# Fitting a helical minibinder to a macro domain

The target, a macro domain-containing protein from the Patescibacteria group: MKLSLGDITQISADAIVNAANTKLQHGGGVAAAIVRAGGEIIQEEGDDTGWCDIGKAVVTGAGKLPAKCVIHVPTIDYTTGKKANLTDIKKGVLAALEIAKNTGCKSVAFPLLGAGVVGLPINEVANAMKEAADSTPEIDSILVVRSQQDYDFVKNHF

The starting binder, 64 residues long: SLEEAREKYNIILAMLTAFMAQFKEDVARGVLSPEEREYKRSQAKVLMRMLQRWAKRIEEEERQ

Computed backbone of the complex, before any changes:
């Protein structure tokens, strides 16, 4: 897994991963940025699906994003208050990579899954995601970090 | 635009085609639990609904 500094909505990859909630209602953080940049079609296709469990993943189209698709990985369930732990994050990364493989994607860009509202330590999230992604070396996996400060911190522990 | 809608349709069609080929191979090899089969079946349905949405969008664009 490679580390990159930037805006995930501007990264060119076959698939872009969204830090979703289980209802696929993209109202804040990375999810809101993805819908804003890619268009409302991403939310509409999420609504057609309706639900995705923590530890699973689901695909939608990418709208205007520079990708073939968006893969939604839920990190929080607002109906129960359940938040993903590091094991759930690993399962979600593996689920996203399985979709990427099965749909012919060769590259996948990830945000820090669980660093936003869920509040997991970013170095632990990054290393859990790296461990999971390194088990699928045929996919070019990119961890995209938004801020220079977080990027430098993650890089020192990656 | 009609060309953009057709491009999105073709991307999703290629994705669904690849997914179904792999799914059929996995079923034939007997490597999927019943739970894994149901999960993959639900993902195939999502891809099919996306394809139907873009097919409808193409029809709408052709009438303008």
């Amino acid at each position: 897994m490679k580390l990159s500094l930037g805006d995930i909505t501007q990264i060119s990859a076959d698939a872009i991963v969204n830090a979703a909630n289980t209802k696929l209602q993209h109202g804040g953080g990375v999810a809101a940025a993805i819908v804003r940049a890619g268009g409302e079609i991403i939310q509409e296709e999420g609504d057609d699906t309706g639900w995705c469990d923590i530890g699973k993943a689901v695909v939608t189209g990418a709208g205007k994003l520079p990708a073939k698709c968006v893969i939604h990985v839920p990190t929080i369930d607002y109906t129960t208050g359940k938040k993903a732990n590091l094991t759930d994050i690993k399962k979600g990364v593996l689920a996203a990579l399985e979709i990427a493989k099965n749909t012919g994607c060769k590259s996948v860009a990830f945000p820090l899954l669980g660093a936003g509202v869920v509040g997991l330590p970013i170095n632990e999230v990054a290393n859990a995601m790296k461990e999971a992604a390194d088990s699928t070396p045929e996919i070019d996996s990119i961890l995209v970090v938004r801020s220079q400060q977080d990027y430098d911190f993650v890089k020192n522990h990656f | 635009s009609l060309e953009e809608a057709r491009e999105k349709y073709n991307i999703i069609l290629a994705m669904l085609t690849a997914f179904m080929a792999q799914f059929k191979e996995d079923v034939a090899r007997g490597v999927l639990s019943p739970e894994e089969r149901e999960y993959k079946r639900s993902q195939a349905k999502v891809l099919m609904r996306m394809l139907q949405r873009w097919a409808k969008r193409i029809e709408e664009e052709e009438r303008q």

Binder helix 1 lies along the target's Lys68, Cys69, Asn102 and Thr103. Helix 2 runs from the target's Glu98 and Ile99, across a strand spanning Ala57 to Thr60, to an acidic patch of Glu44, Glu45 and Asp48.

Every structure here, and every gain, loss or tie, is calculated rather than measured. Each variant is built on and compared with the reference, the best design so far, and replacements always refer to the binder.

## The faces of both helices

What does M50Y do in helix 2? Predicted binding is reduced. Met50 rests against the target's Thr60, and tyrosine keeps that contact while also reaching Glu45. The contacts do not explain the loss, though a rigid ring may fit less well than flexible methionine.

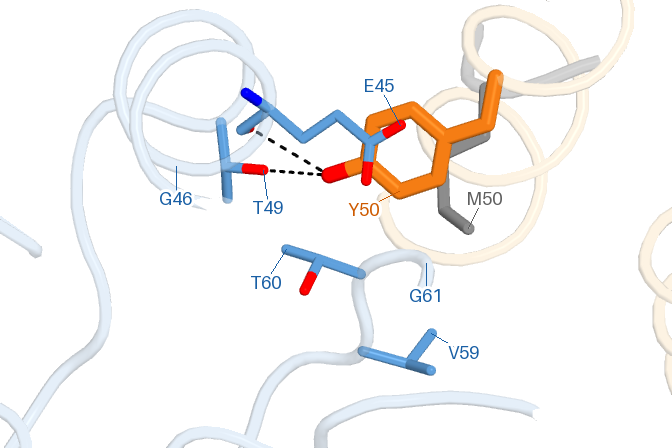
M50Y near the target's Glu45 and Thr60, with the old side chain gray, the new one orange and target residues blue. In every panel, a dashed line is a polar contact in that particular model; the discussion ignores those that don't recur across predictions.

How does M15I+A18S+R53M fare? The predicted effect is strongly negative, and the binder cannot be placed reliably. In the reference, Met15 and Ala18 touch the target's Thr103, while Arg53 forms salt bridges with its Glu44 and Asp48. Losing that charge is one plausible cause among several.

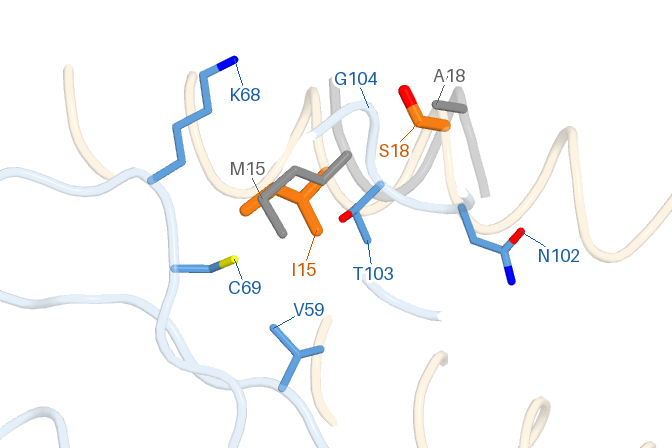
M15I and A18S near the target's Cys69 and Thr103.

Does M15L in helix 1 make a difference? Predicted binding is essentially unchanged, so Met15 stays. Leucine, similarly sized and also hydrophobic, keeps the target's Thr103 and trades Cys69 for Lys68, apparently an even exchange.

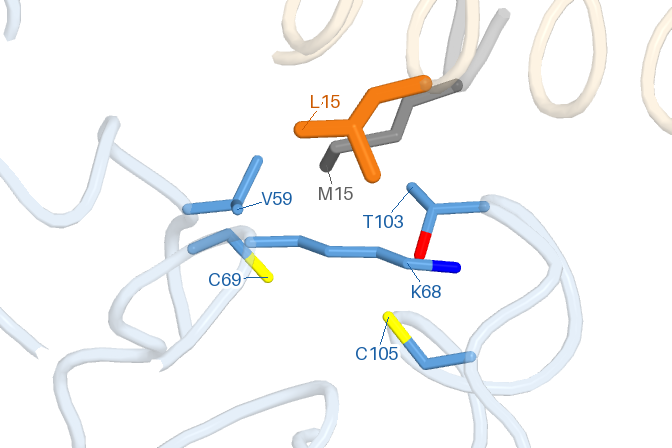
M15L with the target's Lys68, Cys69 and Thr103.

What follows from M50Y+R53H? This variant is inferior by the score, and its modelled position is uncertain. Tyr50 is already unfavorable alone, and histidine, short and mostly neutral, is unlikely to reproduce Arg53's salt bridges.

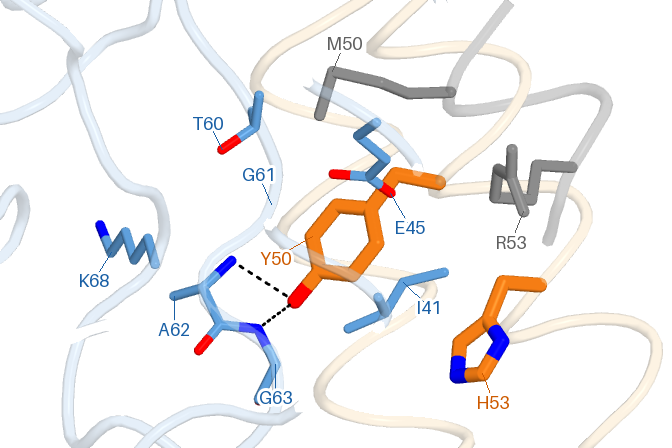
M50Y and R53H near the target's Ile41, Glu45 and Thr60.

How about M15R+Y39W+Q43S? Predicted binding is greatly reduced, with no dependable model of the complex. Arg15 would bring positive charge near the target's Lys68, Trp39 lacks the hydroxyl that likely bonds Tyr39 to the target's Ala57 backbone, and Ser43 may be too short to reach its Ile99. Their effects cannot be separated.

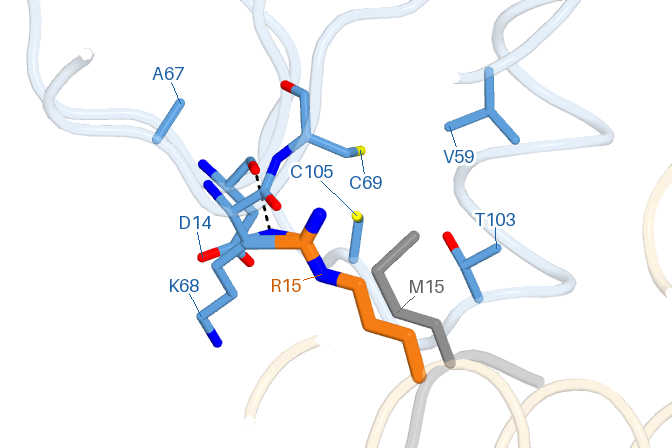
M15R near the target's Lys68, Cys69 and Thr103.

What happens with A18Y+K40H+Q43F? The combination is computed to be unfavorable, and how it docks is unclear. It adds bulky rings where the reference meets the target's Thr103 and Ile99, and probably gives up the salt bridge from Lys40 to the target's Glu98.

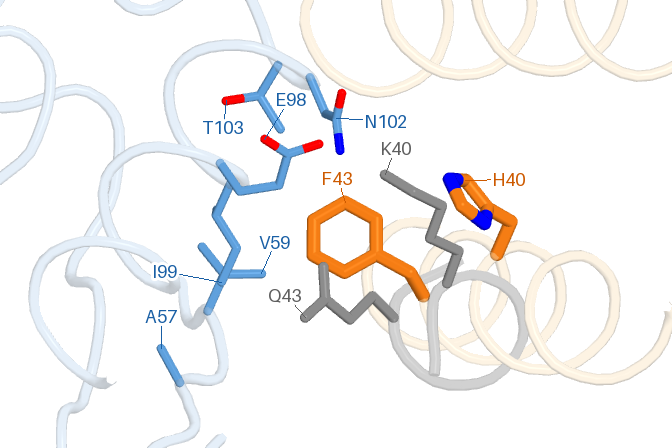
Q43F and K40H near the target's Glu98 and Ile99.

And A18V+K40H? The predicted effect is sharply negative, again without a trustworthy placement. Valine branches close to the backbone and suits helices less well than alanine, while histidine is a doubtful partner for the target's Glu98. Either could be responsible.

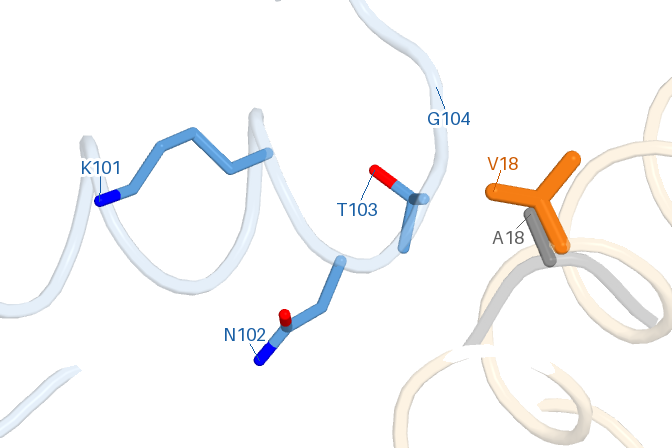
A18V near the target's Asn102 and Thr103.

Where does M15L+M50Y+R53Y land? It is inferior by the score, and its arrangement on the target is unresolved. Leu15 alone is neutral, so suspicion falls on Tyr50 and on Tyr53, which offers the acidic patch no positive charge.

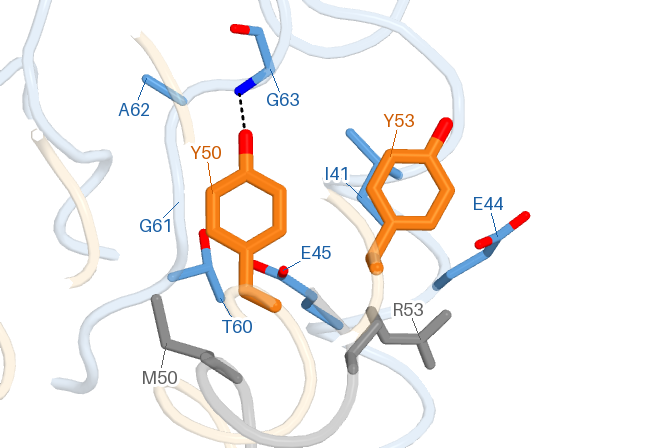
M50Y and R53Y near the target's Glu44, Glu45 and Thr60.

What does Y39D+M50R bring? Predicted binding is much reduced, and no reliable complex emerges. Charges replace the side chains that lie against the target's Lys56 and Thr60. Opposite charges are nearby, but perhaps cannot make up for the lost nonpolar packing.

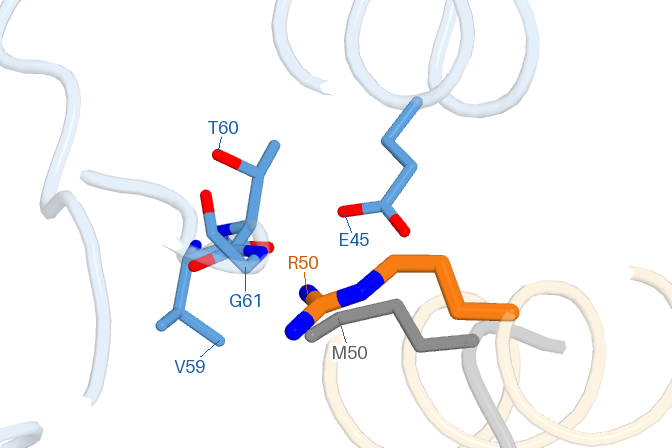
M50R near the target's Glu45 and Thr60.

## Around the target's Glu98 to Thr103

How does helix 1 take A18N+Q22K? Predicted binding is improved, and this variant becomes the reference. Asn18 keeps alanine's contact with the target's Thr103 and adds a hydrogen bond to its backbone. Lys22 leans on the target's Asn102, as glutamine did. The new bond is an attractive explanation, although neither replacement is tested alone.

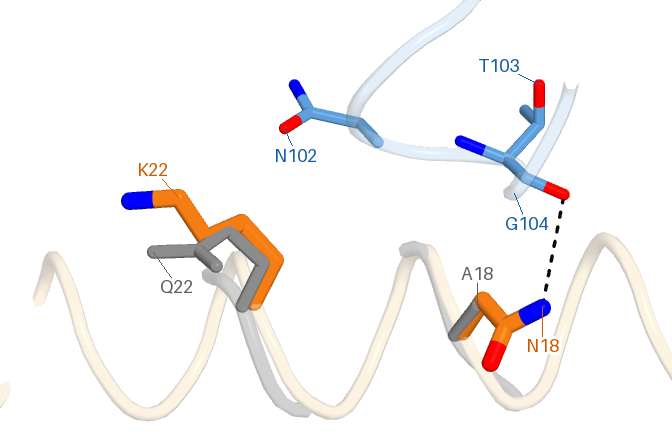
A18N and Q22K with the target's Asn102 and Thr103.

What is the effect of N18A+K40D? It is computed to be unfavorable. Ala18 still touches the target's Thr103 but loses the hydrogen bond. Asp40 has no lasting contact, and its charge would repel the target's Glu98, with which lysine pairs. The binder's Gln43 also shifts from the target's Ile99 to Val58. Both lost polar interactions may contribute.

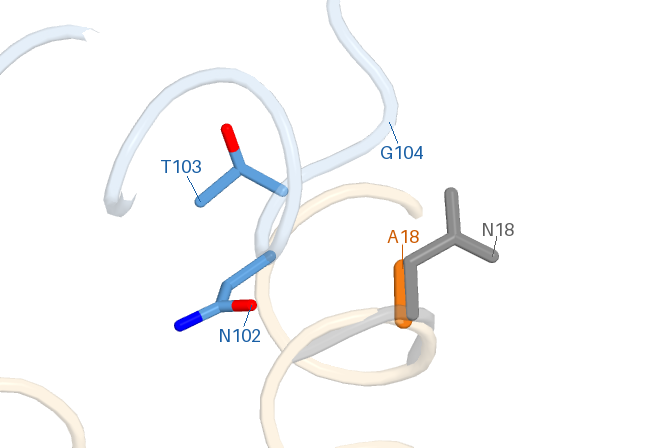
N18A with the target's Asn102 and Thr103.

What about Q43I in helix 2? The predicted effect is positive, and Ile43 is carried forward. In the reference, Gln43 touches the target's Ile99 and hydrogen-bonds to its Ala57 backbone. Isoleucine keeps only the Ile99 contact, while the binder's Val46 gains one with the target's Val59. Hydrophobic packing seems worth more here than the bond.

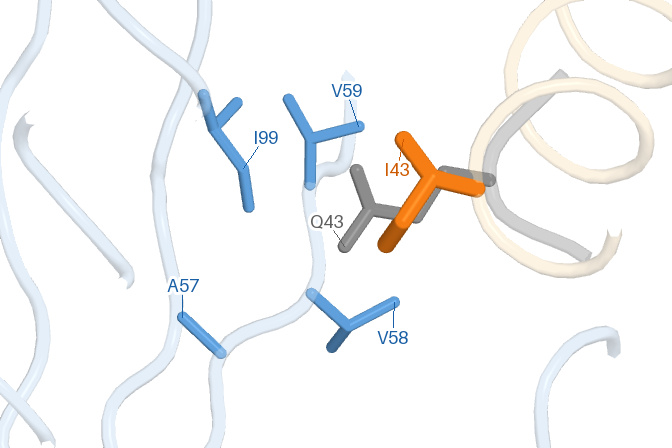
Q43I with the target's Ala57, Val58, Val59 and Ile99.

How does F19M compare? Predicted binding is reduced. Phe19 covers the target's Asn102 and Thr103. Methionine preserves the contact with Asn102 and the hydrogen bond between their backbones, but loses Thr103, suggesting that a broad ring spans this surface better.

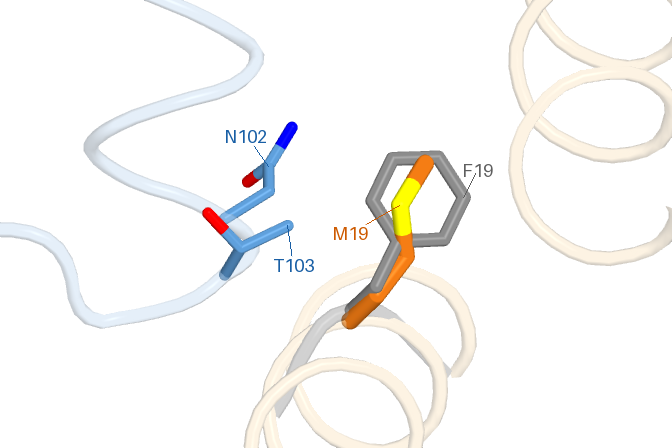
F19M with the target's Asn102 and Thr103.

## Helix 2 and its charged neighbors

What does M50Y do in the current reference? The predicted effect is negative. Met50 now touches the target's Glu45 and Thr60. Tyrosine keeps both and adds hydrogen bonds to the target's backbone at Glu45 and Val59. The contacts again leave the loss unexplained, a reminder that extra bonds do not guarantee a gain.

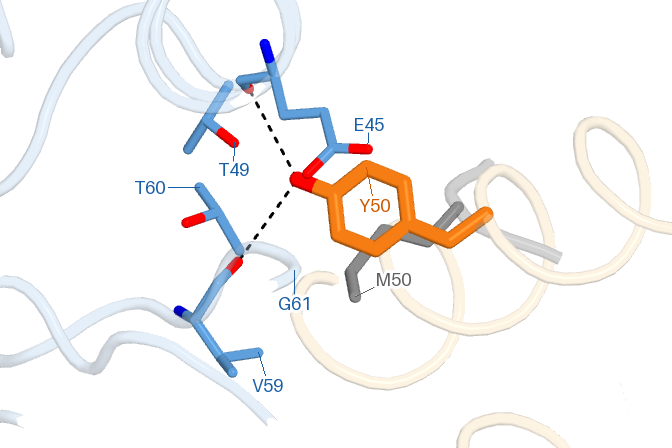
M50Y with the target's Glu45, Val59 and Thr60.

What comes of M15H+K40R+I43L? The variant is far inferior by the score, and its position on the target is in doubt. Arg40 conserves charge and Leu43 stays hydrophobic, whereas His15 puts a polar ring where methionine meets the target's Cys69 and Thr103. Histidine is therefore a suspect, though the cause is not isolated.

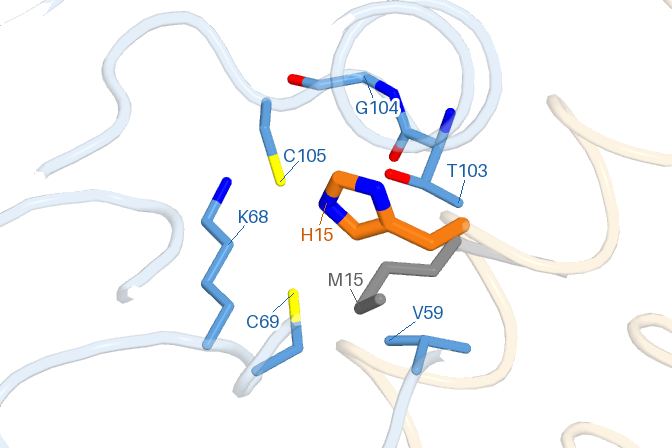
M15H near the target's Cys69 and Thr103, with the variant laid onto the earlier design's pose.

How does Y39D+R53H turn out? Predicted binding is reduced. Asp39 stays against the target's Lys56 and forms a salt bridge with it, but loses tyrosine's bond to the Ala57 backbone. His53 retains only the target's Ile41, giving up arginine's salt bridges to Glu44, Glu45 and Asp48. The new charge pair apparently cannot offset these losses.

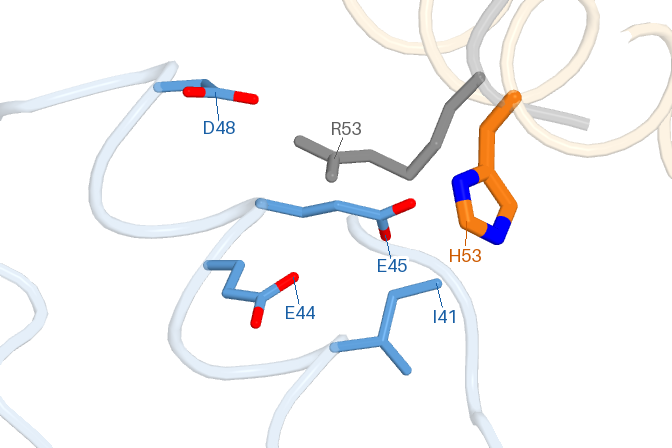
R53H with the target's Ile41, Glu44, Glu45 and Asp48.

And Y39I by itself? It is computed to be highly unfavorable. Isoleucine holds neither the target's Lys56 nor the Ala57 backbone, and the binder's Lys22 loses the target's Asn102 as well. Tyrosine's reach and hydroxyl may help seat the whole binder.

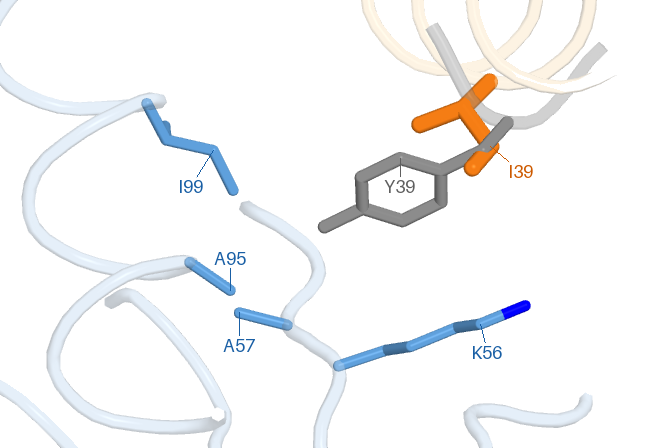
Y39I near the target's Lys56 and Ala57.

## Near the target's Thr103 and Thr49

What results from F19Y+S42T+V46G? This variant is superior by the score and becomes the reference. Tyr19 keeps phenylalanine's contacts with the target's Asn102 and Thr103. Thr42 just grazes the target's Thr49, where serine had no lasting contact, and Gly46 gives up valine's contact with the target's Val59. The contacts reveal no clear source for the gain.

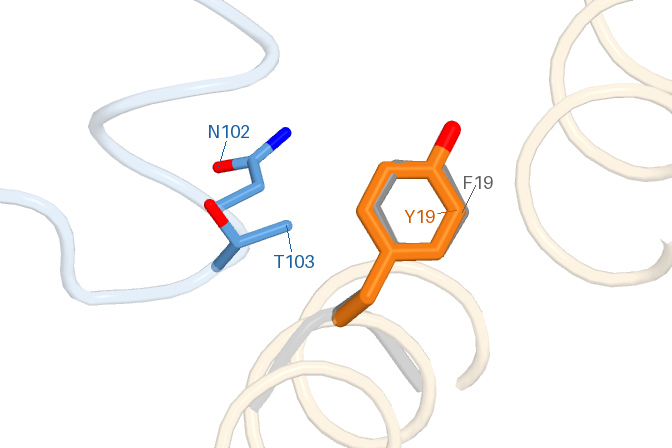
F19Y with the target's Asn102 and Thr103.

What does M15L do in this setting? Predicted binding is improved, and Leu15 is kept. Leucine retains methionine's contacts with the target's Cys69 and Thr103 and adds Lys68, although the binder's Ile43 loses the target's Ile99. In the starting design, the same replacement sacrifices Cys69 and is neutral, so its value seems to depend on the rest of the binder.

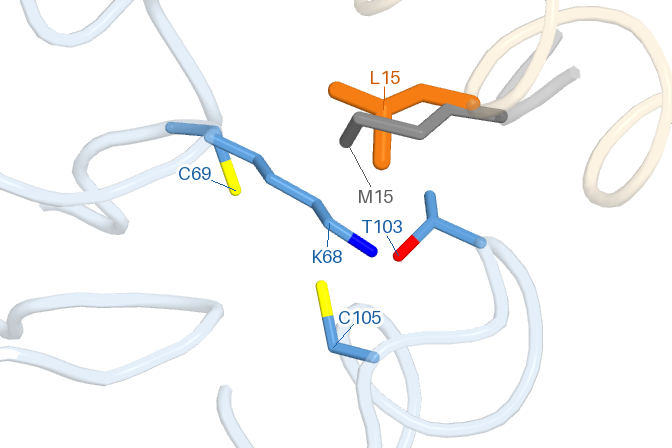
M15L with the target's Lys68, Cys69 and Thr103.

## The whole interface

The best design carries M15L+A18N+F19Y+Q22K+S42T+Q43I+V46G: SLEEAREKYNIILALLTNYMAKFKEDVARGVLSPEEREYKRTIAKGLMRMLQRWAKRIEEEERQ

Its predicted binding is greatly improved over the start, and its interface is modelled with confidence.

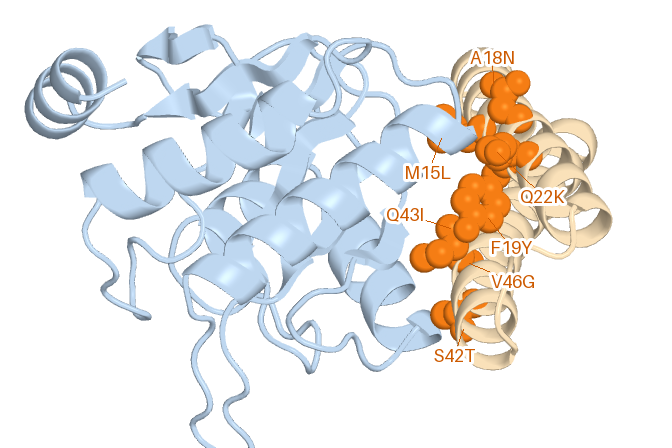
The final complex, with the target pale blue, the binder pale orange and side chains that differ from the start as orange spheres.

On binder helix 1, the predictions favor a hydrophobic residue at 15, ultimately leucine, against the target's Lys68, Cys69 and Thr103, and an aromatic ring at 19 over its Asn102 and Thr103. Asn18, bonded to the target's Thr103 backbone, is favored together with Lys22. The binder's Lys8 and Ile11, never varied, meet the target's Gly63 and Lys68.

On helix 2, they favor Tyr39 for the target's Lys56 and Ala57 backbone, and hydrophobic Ile43, which ends up against its Val58, with the untested Leu47 on its Val59. Flexible Met50 suits the target's Glu45 and Thr60. Lys40 and Arg53 supply positive charge for the target's Glu98 and acidic patch, although they are only ever replaced in combinations.

The clearest things to avoid, by these predictions, are isoleucine at binder position 39, tyrosine at 50 and methionine at 19. Removing the charge at 40 or 53, or putting a polar or charged residue at 15, also looks unfavorable, on less direct evidence.